# Mutating a minibinder against a halobacterial dehydratase

The target is a dehydratase from Halobacteria.

Target sequence: MDAPSQGDTYTFERTFTREDVEQFAEVSQDTQARHTEPDEDGRLMVHGLLTATLPTKIGGDLDVLAASMEFEFTRPVYTGDTVTCVCTVESVEERPQRYDLSIDTVCRNESETVVLRATIDGHIWKD

Starting binder: MDDDDDTVRIRLRFDYERGLADVVFRTPRGEISARVRYDSDGPAVDAFIAAAREIGRYPDGALA

All structures and binding effects here are computed predictions, and none has been tested at the bench.

## V8L, L12I, Y16L and P59I

Predicted affinity falls sharply. In the starting design, binder V8 and L12 lie in the first strand and form backbone hydrogen bonds with target F73 and M69. Just beyond that strand, Y16 rests against target L65 and A66, while loop residue P59 grazes target Q32 and R34. The variant cannot be placed reliably on the target, so no individual mutation can be blamed.

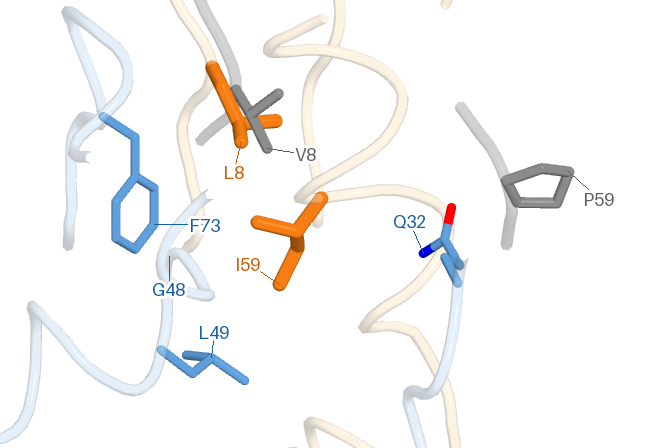
V8L and P59I near target Q32, G48, L49 and F73, with old side chains gray, new ones orange and target residues blue. Only one of the repeated predictions is pictured each time, with dashes for its possible hydrogen bonds; some don't hold up in repeat predictions, and the text doesn't count them.

## Y16F, R53Q, G56N and L63M

This variant ranks worse than the starting design. Lacking a hydroxyl, binder F16 still meets target L65 and A66 but loses the hydrogen bond to the A66 backbone. On the binder's helix, Q53 gives up target Q29, and N56 settles against target D30. Loop residue M63 keeps most of leucine's contacts but misses target P76. Several small losses may add up.

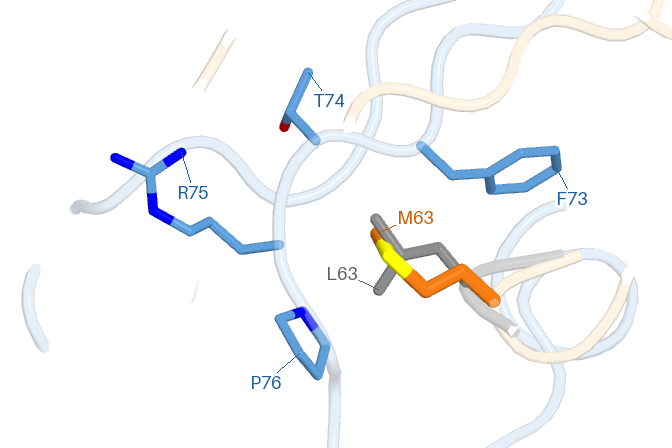
L63M beside target F73, T74, R75 and P76.

## M1W, I10W and A51W

The ranking is far worse, and no dependable complex emerges. Binder M1 has no lasting contact to lose, and helix residue A51 only brushes target L49. Strand residue I10, however, fits against target L49 and F73. Tryptophan may be too bulky there, though the other two could contribute.

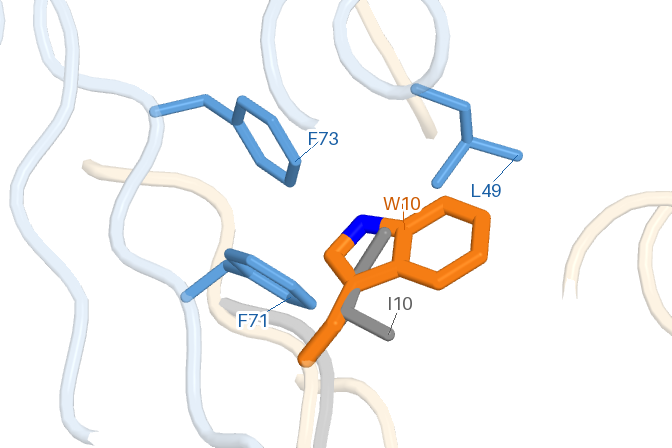
I10W with target L49, F71 and F73.

## D6Y, I10V and A62T

Predicted affinity is essentially unchanged. Binder V10, a carbon shorter than isoleucine, loses target L49 but keeps target F73 and the backbone bond to F71. Loop residue T62 adds target M45 to the existing R34 contact, and Y6 remains peripheral. A smaller branched residue seems acceptable at position 10.

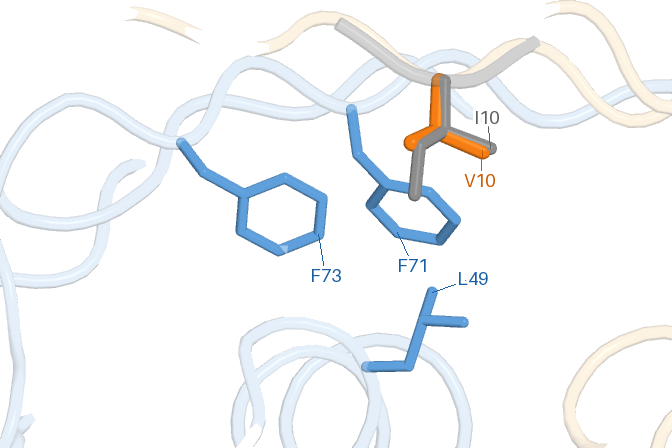
I10V with target L49, F71 and F73.

## I10Y, L12I, R53S and P59F

Predicted affinity drops steeply, leaving no trustworthy arrangement to inspect. Serine shortens binder R53, which lay against target S28 and Q29, while I12 and F59 alter the strand and a loop. As with I10W, an aromatic ring replaces the isoleucine beside target L49 and F73, making crowding a plausible but unproven cause.

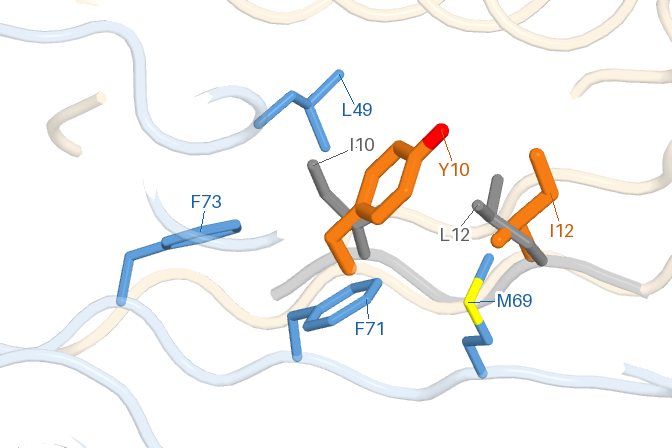
I10Y and L12I near target L49, M69, F71 and F73.

## T7M, V8I and Y16D

The variant ranks worse. Binder M7 and I8 preserve the contacts with target E72 and F73, but D16 lets go of target L65 and A66. A short, charged side chain is a poor substitute for a ring on that nonpolar patch. Elsewhere, binder L63 loses target F73 and its backbone bond to target G48.

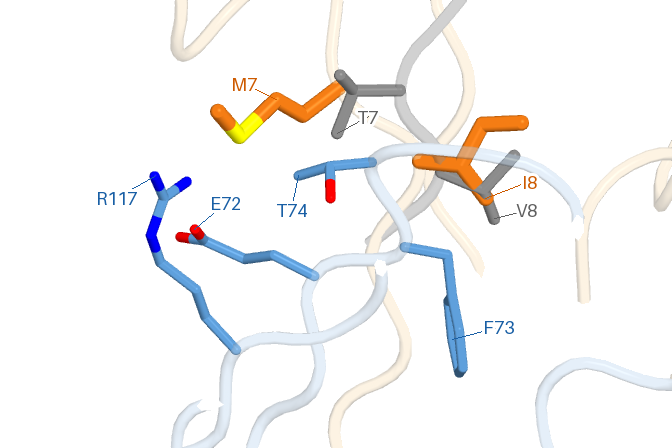
V8I and T7M near target E72, F73, T74 and R117.

## R9A, F14I and L63F

The ranking hardly moves. Binder A9 cannot form arginine's salt bridge with target E72, and I14 sheds the ring's packing while keeping the backbone bond to target A67. Binder F63 retains leucine's contacts along target F73 to P76, and G61 gains a hydrogen bond to target R34. Either the lost contacts matter little or something offsets them.

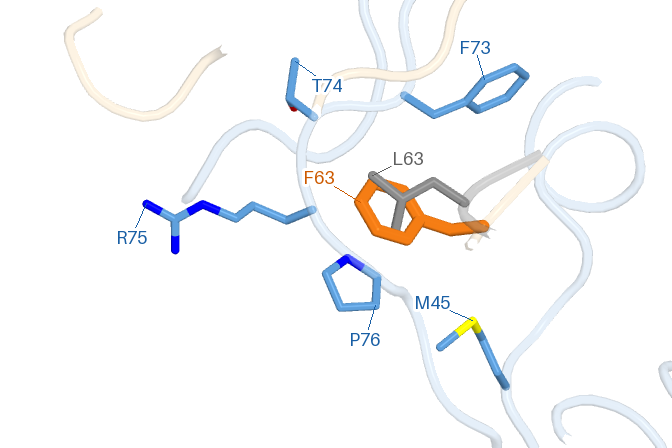
L63F among target M45, F73, T74, R75 and P76.

## R9I, E31T and A62Y

Predicted affinity rises. Binder I9 trades the salt bridge for packing against target E70 and E72. Isoleucine favors strands, and even glutamates offer nonpolar carbons to lean on. Binder Y62 reaches target M45 as well as R34, while T31, in the third strand, stays off the interface. The credit cannot be divided, and all three mutations pass into what is now the current lead.

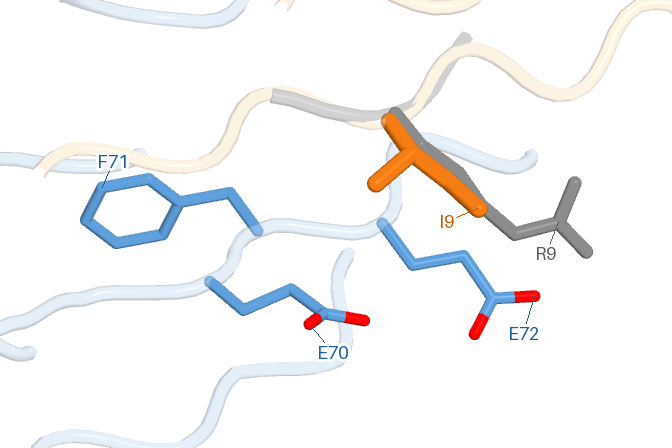
R9I beside target E70, F71 and E72.

## D6R, L12I, F25I and A44V

This variant ranks better than the current lead and replaces it, carrying all four mutations forward. On the binder's helix, V44 reaches target T56 and M69 where alanine made no lasting contact, plausibly filling spare room. Nearby, binder F48 adds target T53, and the backbones of binder Y58 and G61 bond to target Q32 and R34.

Binder I12 keeps its backbone bond to target M69, so L12I alone seems an unlikely cause of the earlier collapses. Binder I25 is away from the target, and R6 sits near the similarly charged target R34. Not every change in an improved variant need be helpful.

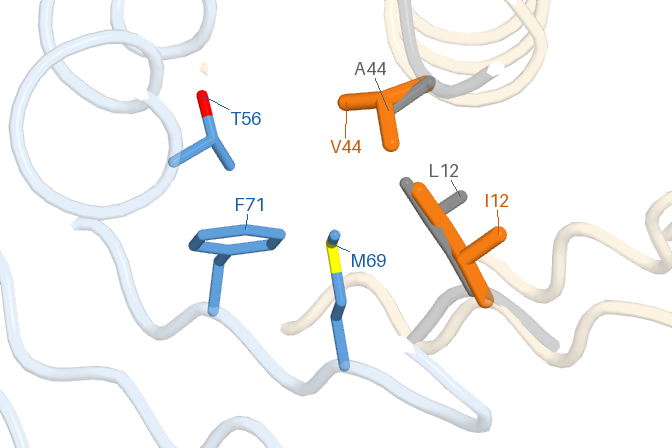
L12I and A44V near target T56, M69 and F71.

## R11Y, R53N and P59S

Predicted affinity holds roughly level with the current lead. Binder Y11 abandons the salt bridge to target E70 and leans on target S68. Binder N53 bonds to the backbone of target S28 instead of to Q29, and S59 still only skims target Q32. Both arginines appear replaceable when other contacts take over.

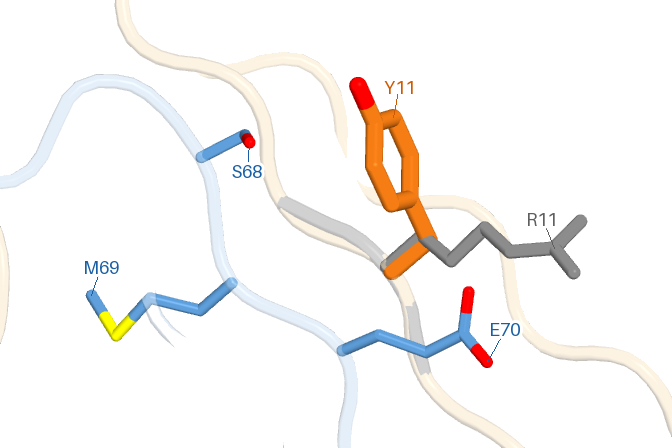
R11Y beside target S68, M69 and E70.

## I10M, A52G, R53Q and I55E

Here the ranking is much worse. Binder M10 keeps isoleucine's contacts and adds packing with target F71, but the helix fares badly. Binder G52 loses target F24, Q53 loses target Q29, and E55 has no lasting partner. The binder settles differently, pulling V44 off target T56 and M69. Glycine removes a methyl group and tends to destabilize helices, which may contribute.

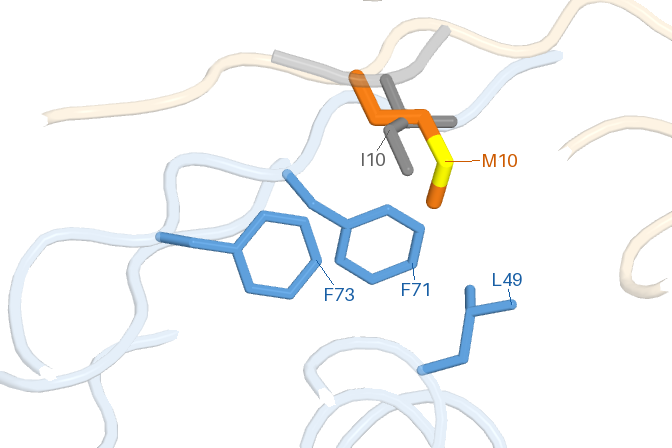
I10M with target L49, F71 and F73.

## R11K, R13N, Y16W and L63W

A large fall in predicted affinity follows. Binder K11 keeps the salt bridge to target E70, N13 remains marginal, and W16 preserves tyrosine's contacts. Binder W63 reaches target M45 but loses F73 and the backbone bond to target G48, while neighboring A64 loses its bond to target L49. The large ring may pry the binder's final loop out of place.

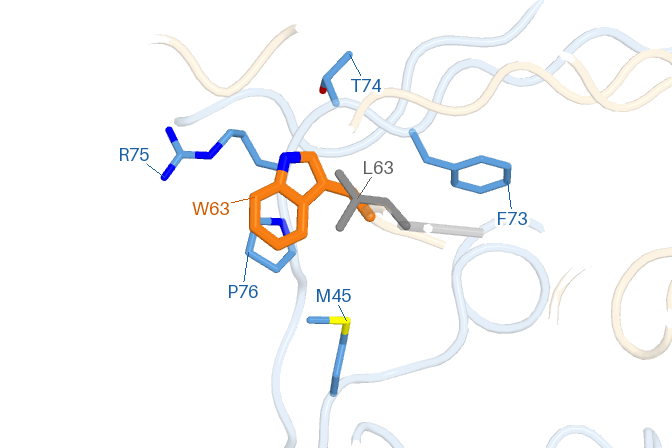
L63W among target M45, F73, T74, R75 and P76.

## G19L, F48H and L63Y

This combination ranks far worse. Binder L19, in the second strand, does not engage the target, and Y63 keeps leucine's contacts. Binder H48 still touches target L49, A52 and F71 and adds M69, but loses T53 and T56. A smaller, polar ring probably suits this largely nonpolar surface less well. Replacing glycine could also strain the binder's fold.

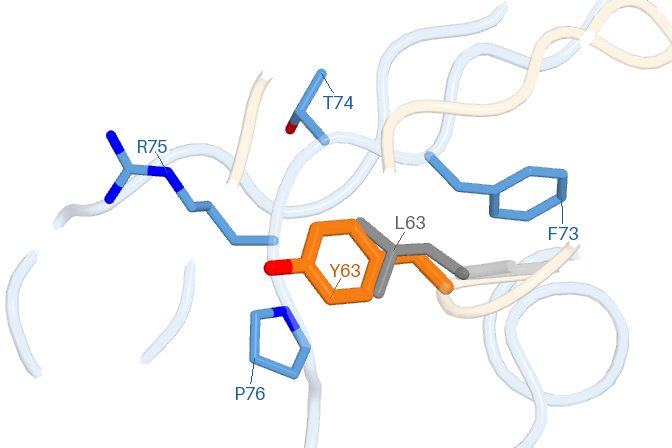
L63Y beside target F73, T74, R75 and P76.

## R6E, I49M, A51R and Y62R

Predicted affinity falls a long way, even though binder E6 removes the positive charge near target R34. On the helix, M49 moves from target V27 to the more polar S28 and D30, R51 finds no partner, and V44 loses target T56 and M69. Binder R62 loses the backbone bond to target R34, perhaps through repulsion. Both helix and loop appear less well seated.

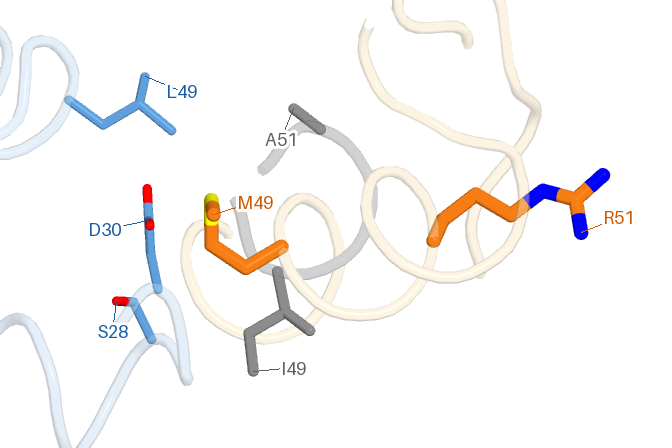
I49M and A51R near target S28, D30 and L49, with the old binder overlaid on the new pose.

## T7I, F48H and I55V

The variant ranks worse than the current lead. Binder I7 gains packing against target E72, and V55 stays marginal, but H48 makes none of phenylalanine's contacts. Binder Y58 and Y62 also lose their bonds to target Q32 and R34. Histidine again looks a poor match, this time without G19L or L63Y.

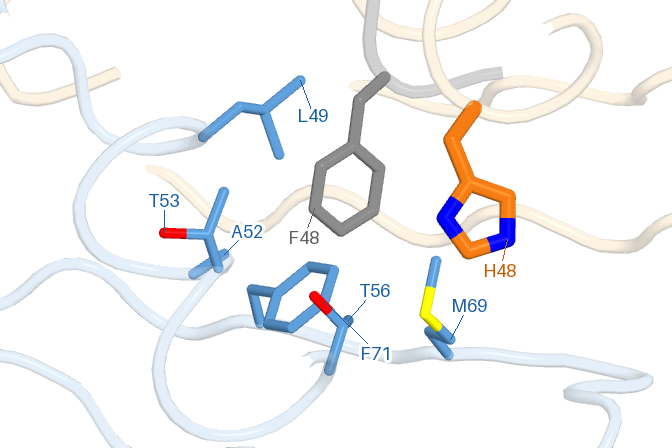
F48H facing target L49, A52, T53, T56, M69 and F71.

## T7I, F48H and L63Y

Predicted affinity is much lower. Binder I7 touches target E72 and T74, Y63 retains leucine's contacts, and H48 again loses target T53 and T56. Every variant with F48H ranks worse, although it never appears alone. The two that also carry L63Y fall further, hinting at a cost that the contacts at position 63 do not explain.

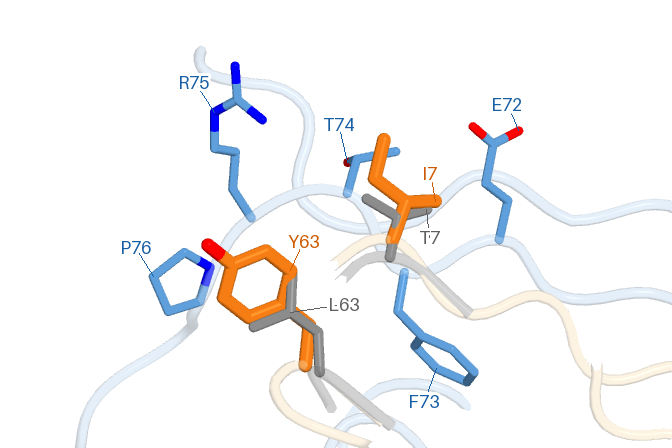
L63Y and T7I near target E72, F73, T74, R75 and P76.

## What the target asks of a binder

The best design overall combines R9I, E31T and A62Y with D6R, L12I, F25I and A44V. It ranks far better than the start, and its interface is confidently modelled.

Final binder: MDDDDRTVIIRIRFDYERGLADVVIRTPRGTISARVRYDSDGPVVDAFIAAAREIGRYPDGYLA

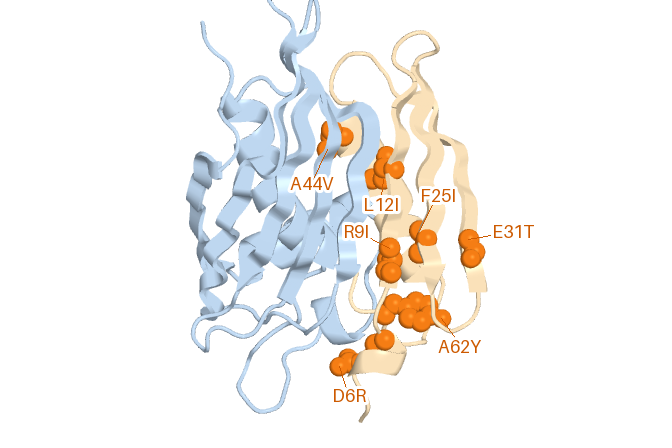
The final complex, with the target pale blue, the binder pale orange and side chains that differ from the start as orange spheres.

Although no mutation was tried alone, the predictions favor a binder strand whose residues 8, 10, 12 and 14 pair through their backbones with target F73, F71, M69 and A67. Binder position 10 suits isoleucine or valine, while variants with large aromatics there lose a reliable pose. Salt bridges from binder positions 9 and 11 appear optional. Tyrosine is preferred at 16, offering a ring to target L65 and A66 and a hydroxyl to the A66 backbone.

On the binder's helix, the predictions favor nonpolar side chains: valine at 44 against target T56 and M69, phenylalanine at 48 among target L49, A52, T53, T56 and F71, isoleucine at 49 against target V27, and alanine at 52 against target F24. Histidine at 48 and glycine at 52 appear only in variants that rank worse.

In the binder's final loop, the predictions favor keeping the backbone bonds to target Q32, R34, G48 and L49. Binder position 62 accommodates tyrosine, with arginine suspect beside target R34. Position 63 suits leucine or phenylalanine against target F73 to P76, whereas methionine, tyrosine and tryptophan all accompany lower predicted affinity.